Student: The target is a polymerase beta nucleotidyltransferase domain-containing protein: MEMIKNREFDEILSDFAKNENAKIFIFGSRARGDNYPASDIDIGILFEPGSADARFKISLIKEKFENSNIPQKVDVVNLNEVSENFKSEIMRDAVPWKG

The starting antibody Fv, numbered sequentially along each chain, is: VH: EVQLQQSGPELVKPGASVKMSCKASGYTFTDASMHWVKQKPGQGLEWIGYIIPNTGDTKYNEKFKGKATLTSDKSSSTAYMELSSLTSEDSAVYYCARGKVMGYWGQGTLVTVSA VL: DIVMTQSPATLSVTPGDRVSLSCRASQSVGSSLHWYRQKSHESPRLLIKYASELVSGIPSRFSGSGSGSDFTLSINSVEPEDVGVYYCQNHDYYTDTFGSGTKLEIK

This is the structural model for those sequences.
């Protein structure tokens, strides 16, 4: 229950990972293991320095999750654009996603 | 702009079948599931099921298994629903809607089952 | 199956009133709760997604709140064009479920 078990979820992230020079993390309640089945899914993306079009790429993957049949709200955060305090808080419990 | 154009009204006899269409435009047809929703006159909305055009996978409300059959054609960007063994309980407007968060709806297809 | 219970069934109001429409799920649905308005002889229109996210093009007088099993759609100052039936909807892994609707009327 701690990790998301969904084919559409894995396919969307795998496709992103193949095409982008970035690291993907699960954070929030699912990373801590204190989630319930309907809990939101929190994803952090850390782009390599000099990556182009990060905002556009975030909006595209958000749209893919919304167009899927994944029931939960999927929040996608650009870890390069959050405050250092928020990033530190996220990364305390974050779990790397492995495709 | 995203548009879902549904086929016209159907007048059919009990026991027959009807197949209606939902033609999508303004987006990549295989990027989102297509949902179908029933509304009897003066009543609420009832979910029938969805199809994933990219794979052909379907999911049905148990109430509609054996009643509704969902298909799609990627080459024409069209989703279809067939209703079988029609009774007066099947008289309704049937909508197609894109995705689980139904931001785009077709205009509806009226089905009237009359002896 | 998840049952979505909406109340009240009918709400008659005066333009300018603030109104709240309730949707209760029989089990926790997290934020997977969406609101629609259907005007007479029209297709439903999405207003709020994921409990509280206002859809582009929808007037800011609409707002949504709640999570888990209790949800509220609020209209800050009702306008005559807001007449219609309001539905909540949940999507889960197995089914989609609509509530029975709340009819909003102007007095």
């Amino acid at each position: 229950m701690e990790m998301i078990k969904n084919r559409e979820f894995d396919e969307i992230l795998s496709d992103f990972a193949k095409n982008e020079n970035a690291k993907i993390f699960i954070f929030g309640s699912r990373a801590r293991g204190d989630n319930y089945p309907a809990s939101d899914i929190d994803i952090g993306i850390l782009f390599e320095p000099g990556s182009a079009d990060a905002r556009f790429k975030i909006s595209l993957i958000k749209e893919k999750f919304e167009n899927s049949n994944i029931p939960q709200k999927v929040d996608v955060v650009n870890l390069n654009e959050v405050s250092e305090n928020f990033k530190s808080e996220i990364m305390r419990d974050a779990v790397p996603w492995k495709g | 702009e995203v548009q879902l154009q549904q086929s016209g009204p159907e007048l059919v006899k009990p026991g027959a079948s009807v197949k209606m269409s939902c033609k999508a435009s303004g987006y990549t047809f295989t990027d989102a599931s297509m949902h179908w929703v029933k509304q009897k006159p003066g009543q609420g909305l009832e979910w029938i099921g969805y199809i994933i055009p990219n794979t052909g996978d379907t999911k049905y409300n148990e109430k509609f298994k054996g009643k509704a059959t969902l298909t799609s054609d990627k080459s024409s960007s069209t989703a279809y629903m067939e209703l079988s063994s029609l009774t007066s309980e099947d008289s309704a407007v049937y909508y197609c809607a894109r995705g689980k968060v139904m931001g785009y709806w077709g205009q509806g297809t009226l089905v009237t089952v009359s002896a | 199956d998840i049952v979505m219970t909406q109340s009240p069934a009918t709400l008659s109001v005066t333009p300018g009133d603030r109104v709240s429409l309730s949707c209760r799920a029989s089990q926790s649905v997290g934020s997977s709760l969406h609101w629609y308005r259907q005007k007479s002889h029209e297709s439903p229109r999405l207003l709020i997604k994921y409990a509280s996210e206002l859809v582009s093009g929808i007037p800011s007088r609409f707002s949504g709140s709640g999570s888990g099993s209790d949800f509220t759609l609020s209209i800050n100052s009702v306008e005559p064009e807001d007449v219609g039936v309001y539905y909540c909807q949940n999507h889960d892994y197995y089914t989609d479920t609509f509530g029975s609707g709340t009819k909003l009327e102007i007095k």

Where does it sit?

Tutor: Every structure and outcome here is computed, not measured. The site centres on target E66 to K73, where a helix runs into a loop. Heavy-chain K100 hydrogen-bonds to the backbone there, and several antibody residues surround target N69 and P71. At the edges, target R7, D40, E66 and K73 offer charges. This design is the first parent.

Student: The first trial changes light-chain V to L at position 29 and G to P at position 30.

Tutor: Computed binding goes down, so the parent stays. Both positions only graze target A38, and L29 loses even that. Heavy-chain K100 also loses two backbone hydrogen bonds, perhaps because proline stiffens CDR-L1 and shifts the fit.

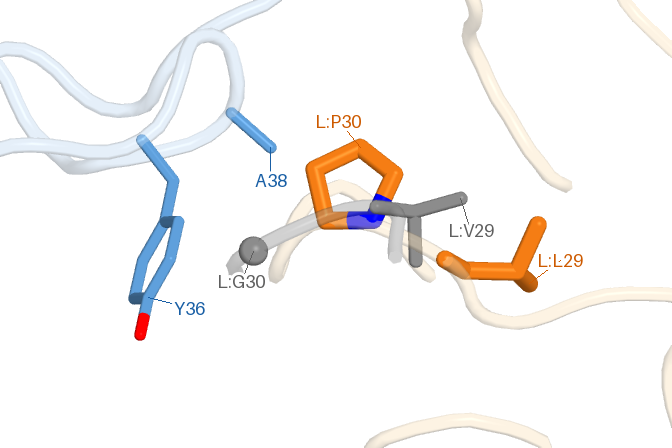
Light-chain V29L and G30P near target Y36 and A38, with old side chains gray, new ones orange and target residues blue. Throughout, dashed lines are the polar contacts of just the one model drawn; a bond that most other predictions lack is treated as absent in the text.

Student: What about light-chain G to T at position 30 and S to L at position 32?

Tutor: That is a predicted loss and is discarded. T30 rests against target A38, but L32 gives up serine's hydrogen bond to the target P71 backbone for only glancing contact. Neighbouring S31 also lets go of target D40.

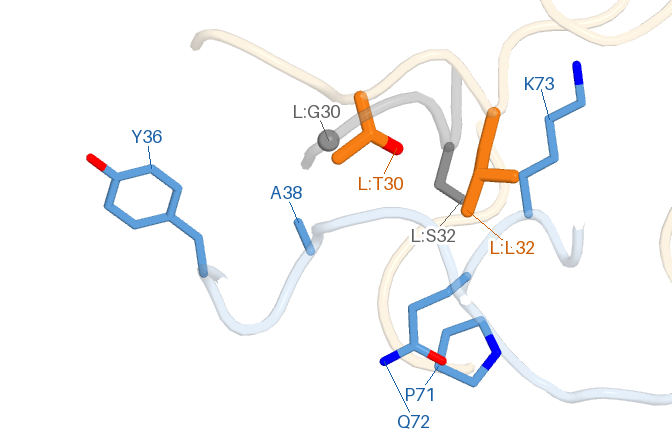
Light-chain G30T and S32L near target A38, P71, Q72 and K73.

Student: And heavy-chain S to N at position 33, with D to E at position 57?

Tutor: Computed binding goes up, making this the parent. The edited residues don't explain it: position 33 loses its hydrogen bond to target N69, and position 57 its salt bridge with target R7. Heavy-chain Y50 and light-chain H91 gain hydrogen bonds to N69, which may compensate.

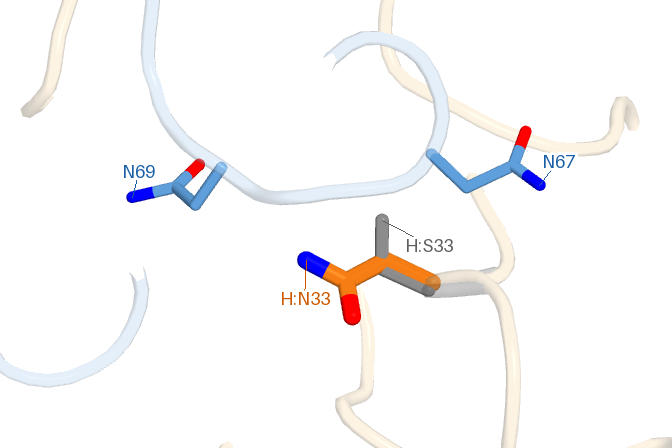
Heavy-chain S33N near target N67 and N69.

Student: Light-chain S to H at position 28 and G to S at position 30?

Tutor: The pair is inferior by the score and is dropped. H28 now lies against target Y36, and S30 hydrogen-bonds to target D40. However, heavy-chain K100 and light-chain H91 each lose a central hydrogen bond, which may outweigh those peripheral gains.

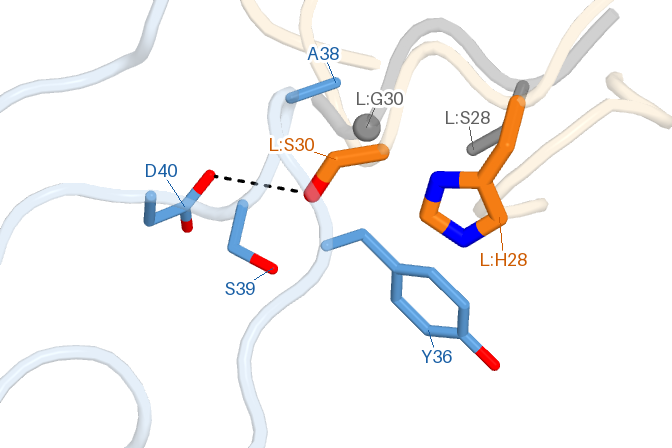
Light-chain S28H and G30S near target Y36, A38 and D40.

Student: Suppose heavy-chain Y goes to A at position 50, and light-chain Y to D at position 50.

Tutor: The model makes that less likely to bind, so the parent remains. Alanine cannot keep the tyrosine's hydrogen bond and packing with target N69. Aspartate replaces a ring lying against target E66 with a like charge, which probably repels it.

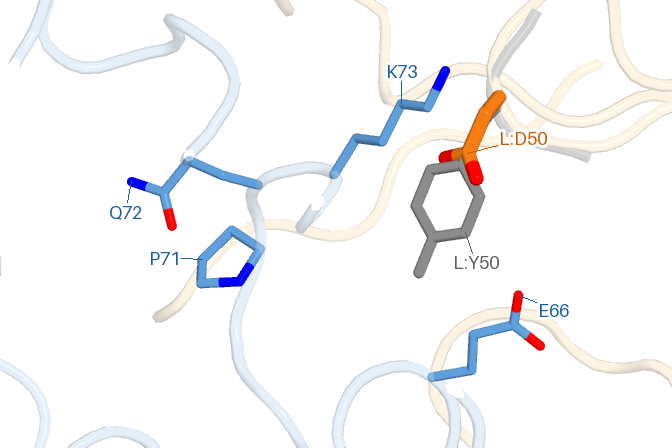
Light-chain Y50D near target E66 and K73.

Student: How about light-chain Y to N at position 50 and Y to Q at position 93?

Tutor: A large predicted loss, and neither edit is kept. N50 still meets target K73 but no longer E66. Y93, in CDR-L3, covered target N6 and P71, whereas Q93 just brushes P71. Broad rings seem to suit both places better than amides.

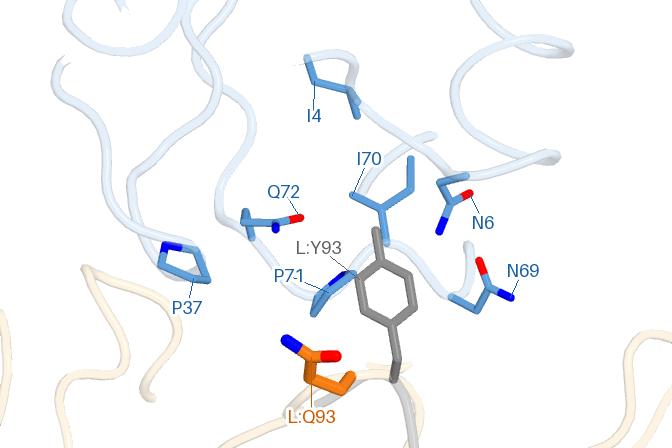
Light-chain Y93Q near target N6, P71 and Q72.

Student: Light-chain V to Y at position 29 and S to I at position 32?

Tutor: Together they are predicted to be damaging and are set aside. I32 trades the backbone hydrogen bond for packing against target A38, P71 and Q72. Y29 finds no lasting target contact, and light-chain S31 loses its bond to target D40. Either edit could be responsible.

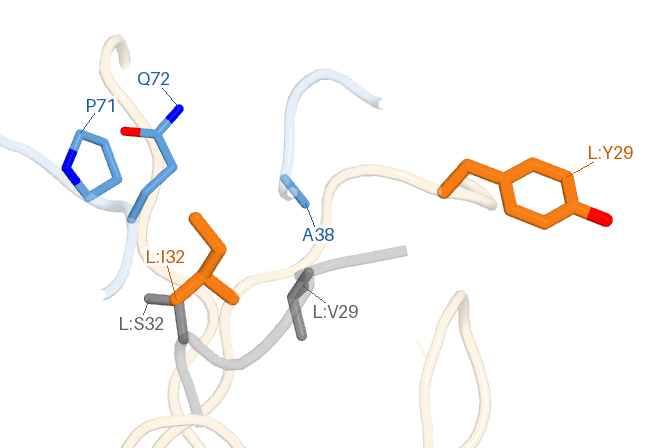
Light-chain V29Y and S32I near target A38, P71 and Q72.

Student: What of heavy-chain T to Y at position 55 and light-chain S to N at position 31?

Tutor: This design is superior by the score and becomes the parent. T55 had no stable contact, but tyrosine reaches from CDR-H2 to R7 and E11 on a target helix. N31 keeps the hydrogen bond to target D40, while heavy-chain N33 gains bonds to target E8 and the N67 backbone. The wider interface plausibly helps.

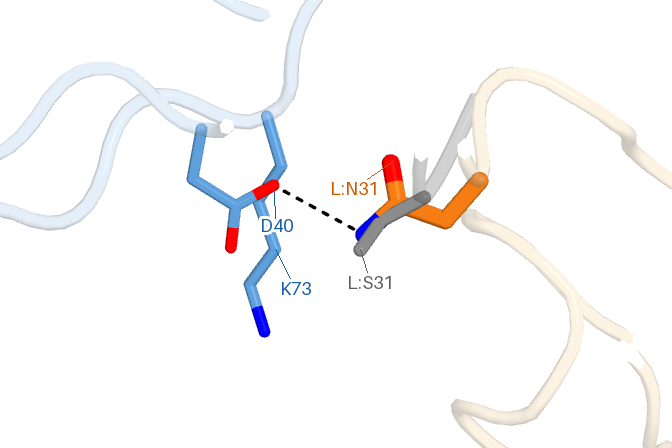
Light-chain S31N near target D40 and K73.

Student: Heavy-chain A to L at position 32 and E to D at position 57?

Tutor: Computed binding goes down sharply, and the parent stands. A32 sat against target N67, and E57 skimmed target R7. The variant has no reliable modelled placement, so contacts cannot explain it. Since the starting design had D57, crowding by leucine is the likelier guess.

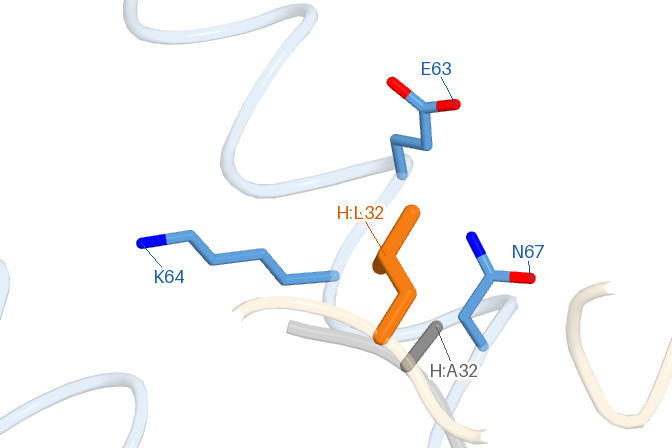
Heavy-chain A32L near target E63, K64 and N67.

Student: Now heavy-chain D to N at position 31 and light-chain Y to L at position 94.

Tutor: They are predicted to be tolerated, with essentially no change, and the parent is retained. Position 31 lies against target K64 either way, so its charge seems dispensable. Neither residue at position 94 holds a contact here.

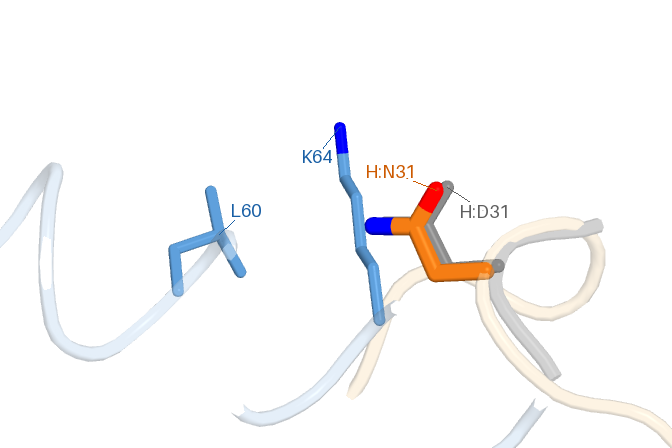
Heavy-chain D31N near target L60 and K64.

Student: Light-chain N to D at position 31 and S to T at position 32?

Tutor: This variant is less likely to bind, by the model, and is dropped. N31 hydrogen-bonded to target D40, whereas aspartate brings a like charge beside it. T32 loses the bond to the target P71 backbone without filling the space snugly.

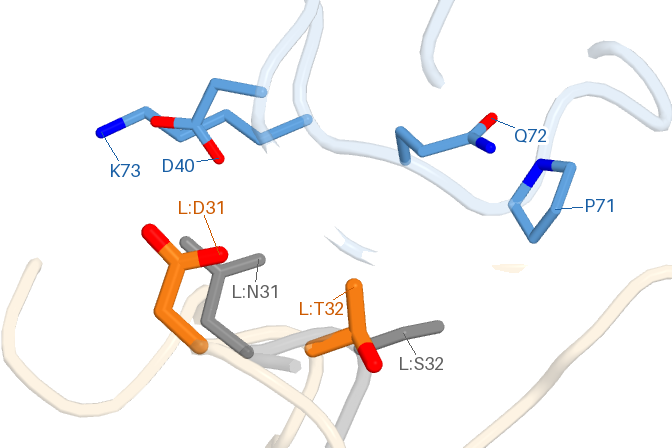
Light-chain N31D and S32T near target D40, P71 and Q72.

Student: What happens with light-chain E to R at position 53 and Y to P at position 93?

Tutor: The pair is far inferior by the score, so the parent stays. R53 pairs with target E66 but faces the like charge of target K73, the glutamate's former salt-bridge partner. Y93 spanned target N6 and I70 to Q72, hydrogen-bonding to Q72, while proline retains only P71.

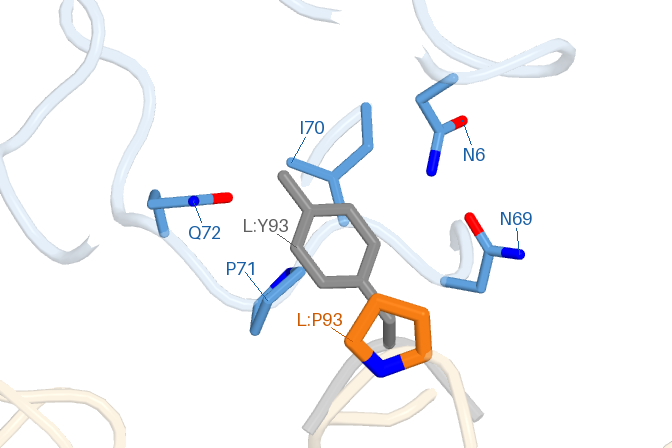
Light-chain Y93P near target N6, I70, P71 and Q72.

Student: Light-chain Y to K at position 50 and Y to V at position 94?

Tutor: That is predicted to be severely damaging and is discarded. No trustworthy placement emerges, leaving no new contacts to read. Position 94 tolerated leucine, so suspicion falls on losing the Y50 ring against target E66 and K73.

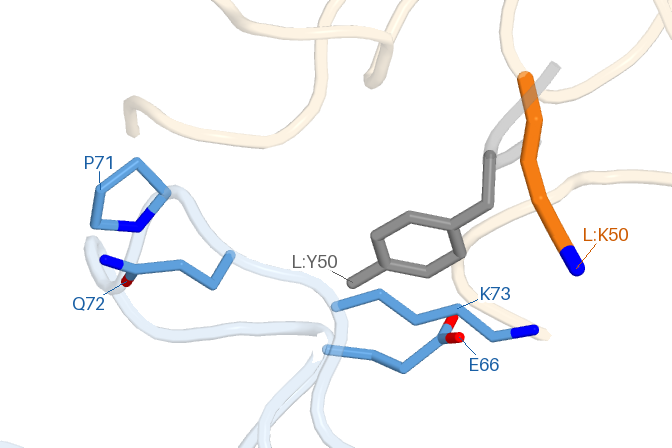
Light-chain Y50K near target E66 and K73.

Student: And heavy-chain Y to R at position 55, with V to S at position 101?

Tutor: Computed binding goes down, leaving the parent in place. R55 forms a salt bridge with target E11 but sits beside positive target R7, a mixed patch that may suit neutral tyrosine better. Position 101 makes little contact either way, though adjacent K100 loses two backbone hydrogen bonds.

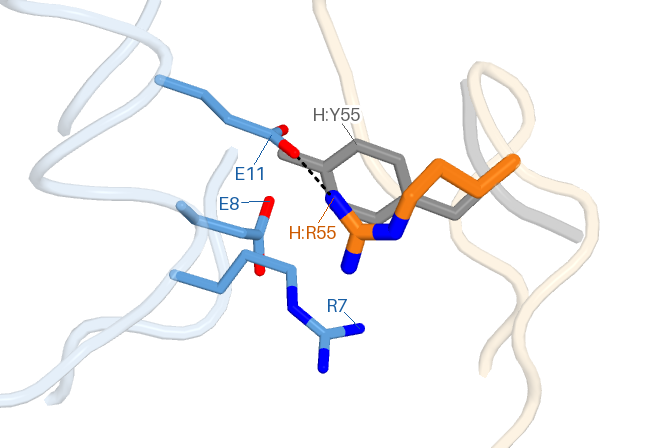
Heavy-chain Y55R near target R7, E8 and E11.

Student: Heavy-chain E to P at position 57 and light-chain Y to D at position 93?

Tutor: The model finds this much less likely to bind, so neither is carried forward. P57 loses a faint contact with target R7. D93 only brushes target N69 and P71, so losing tyrosine's broad coverage is probably the greater cost.

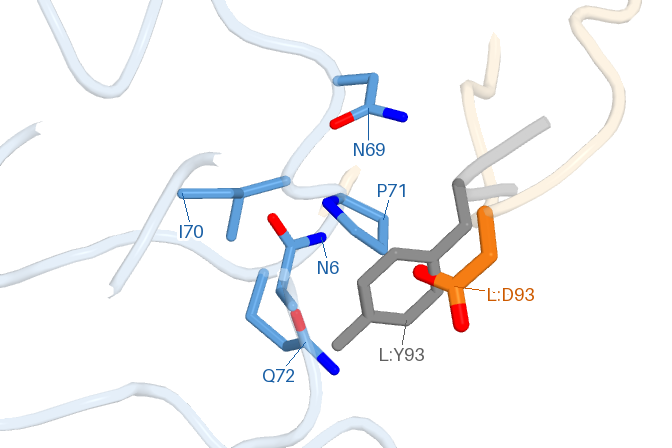
Light-chain Y93D near target N69, P71 and Q72.

Student: What about light-chain S to I at position 32 and D to T at position 92?

Tutor: A predicted gain, giving a new parent. I32 again exchanges the backbone hydrogen bond for packing against target A38, P71 and Q72. Position 92 grazes P71 before and after, and light-chain Y93 loses its bond to Q72. Isoleucine's earlier loss came with Y29 and a different parent, so context seems to matter, and neither edit can take sole credit.

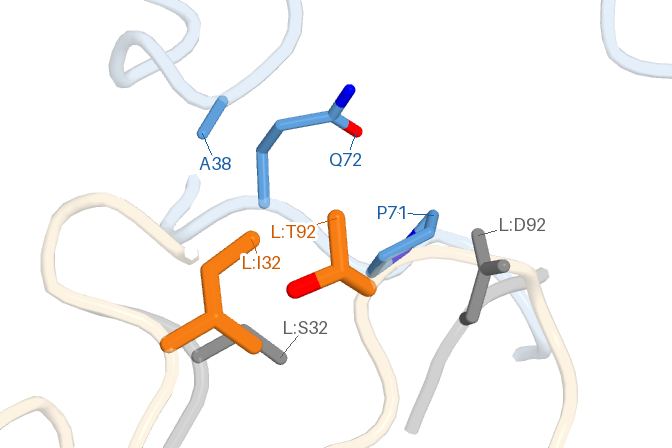
Light-chain S32I and D92T near target A38, P71 and Q72.

Student: Which design is best overall?

Tutor: That one, with a confidently modelled interface and far better predicted binding than the start. It carries heavy-chain N33, Y55 and E57, and light-chain N31, I32 and T92: VH: EVQLQQSGPELVKPGASVKMSCKASGYTFTDANMHWVKQKPGQGLEWIGYIIPNYGETKYNEKFKGKATLTSDKSSSTAYMELSSLTSEDSAVYYCARGKVMGYWGQGTLVTVSA VL: DIVMTQSPATLSVTPGDRVSLSCRASQSVGNILHWYRQKSHESPRLLIKYASELVSGIPSRFSGSGSGSDFTLSINSVEPEDVGVYYCQNHTYYTDTFGSGTKLEIK

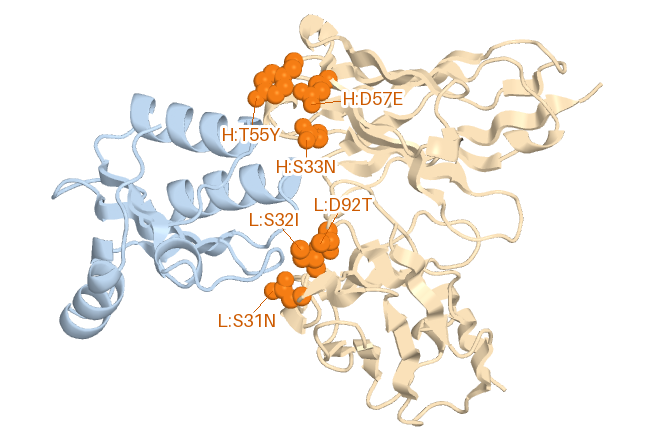
The final complex, with the target pale blue, the binder pale orange and side chains that differ from the start as orange spheres.

Student: So what does this target want?

Tutor: With the caution that every edit came paired, the predictions favor keeping heavy-chain K100 bonded to the backbone of target F65, E66, S68 and I70. Around it, the heavy chain suits a small residue at 32, asparagine at 33, and tyrosines at 50 and 55, facing target N69 and the R7 and E11 patch respectively.

On the light chain, they favor a neutral hydrogen-bond donor at 31 for target D40, isoleucine at 32 alongside T92, and Y50 against target E66 and K73, with K49 and E53 supplying opposite charges. Y93 looks worth keeping, since every trial replacing it brings a large predicted loss, although Y94 and H91 are the CDR-L3 residues covering target P71 in the final model.

They argue against like charges beside target R7, D40, E66 or K73, removing the interface tyrosines, and enlarging light-chain positions 28 to 30.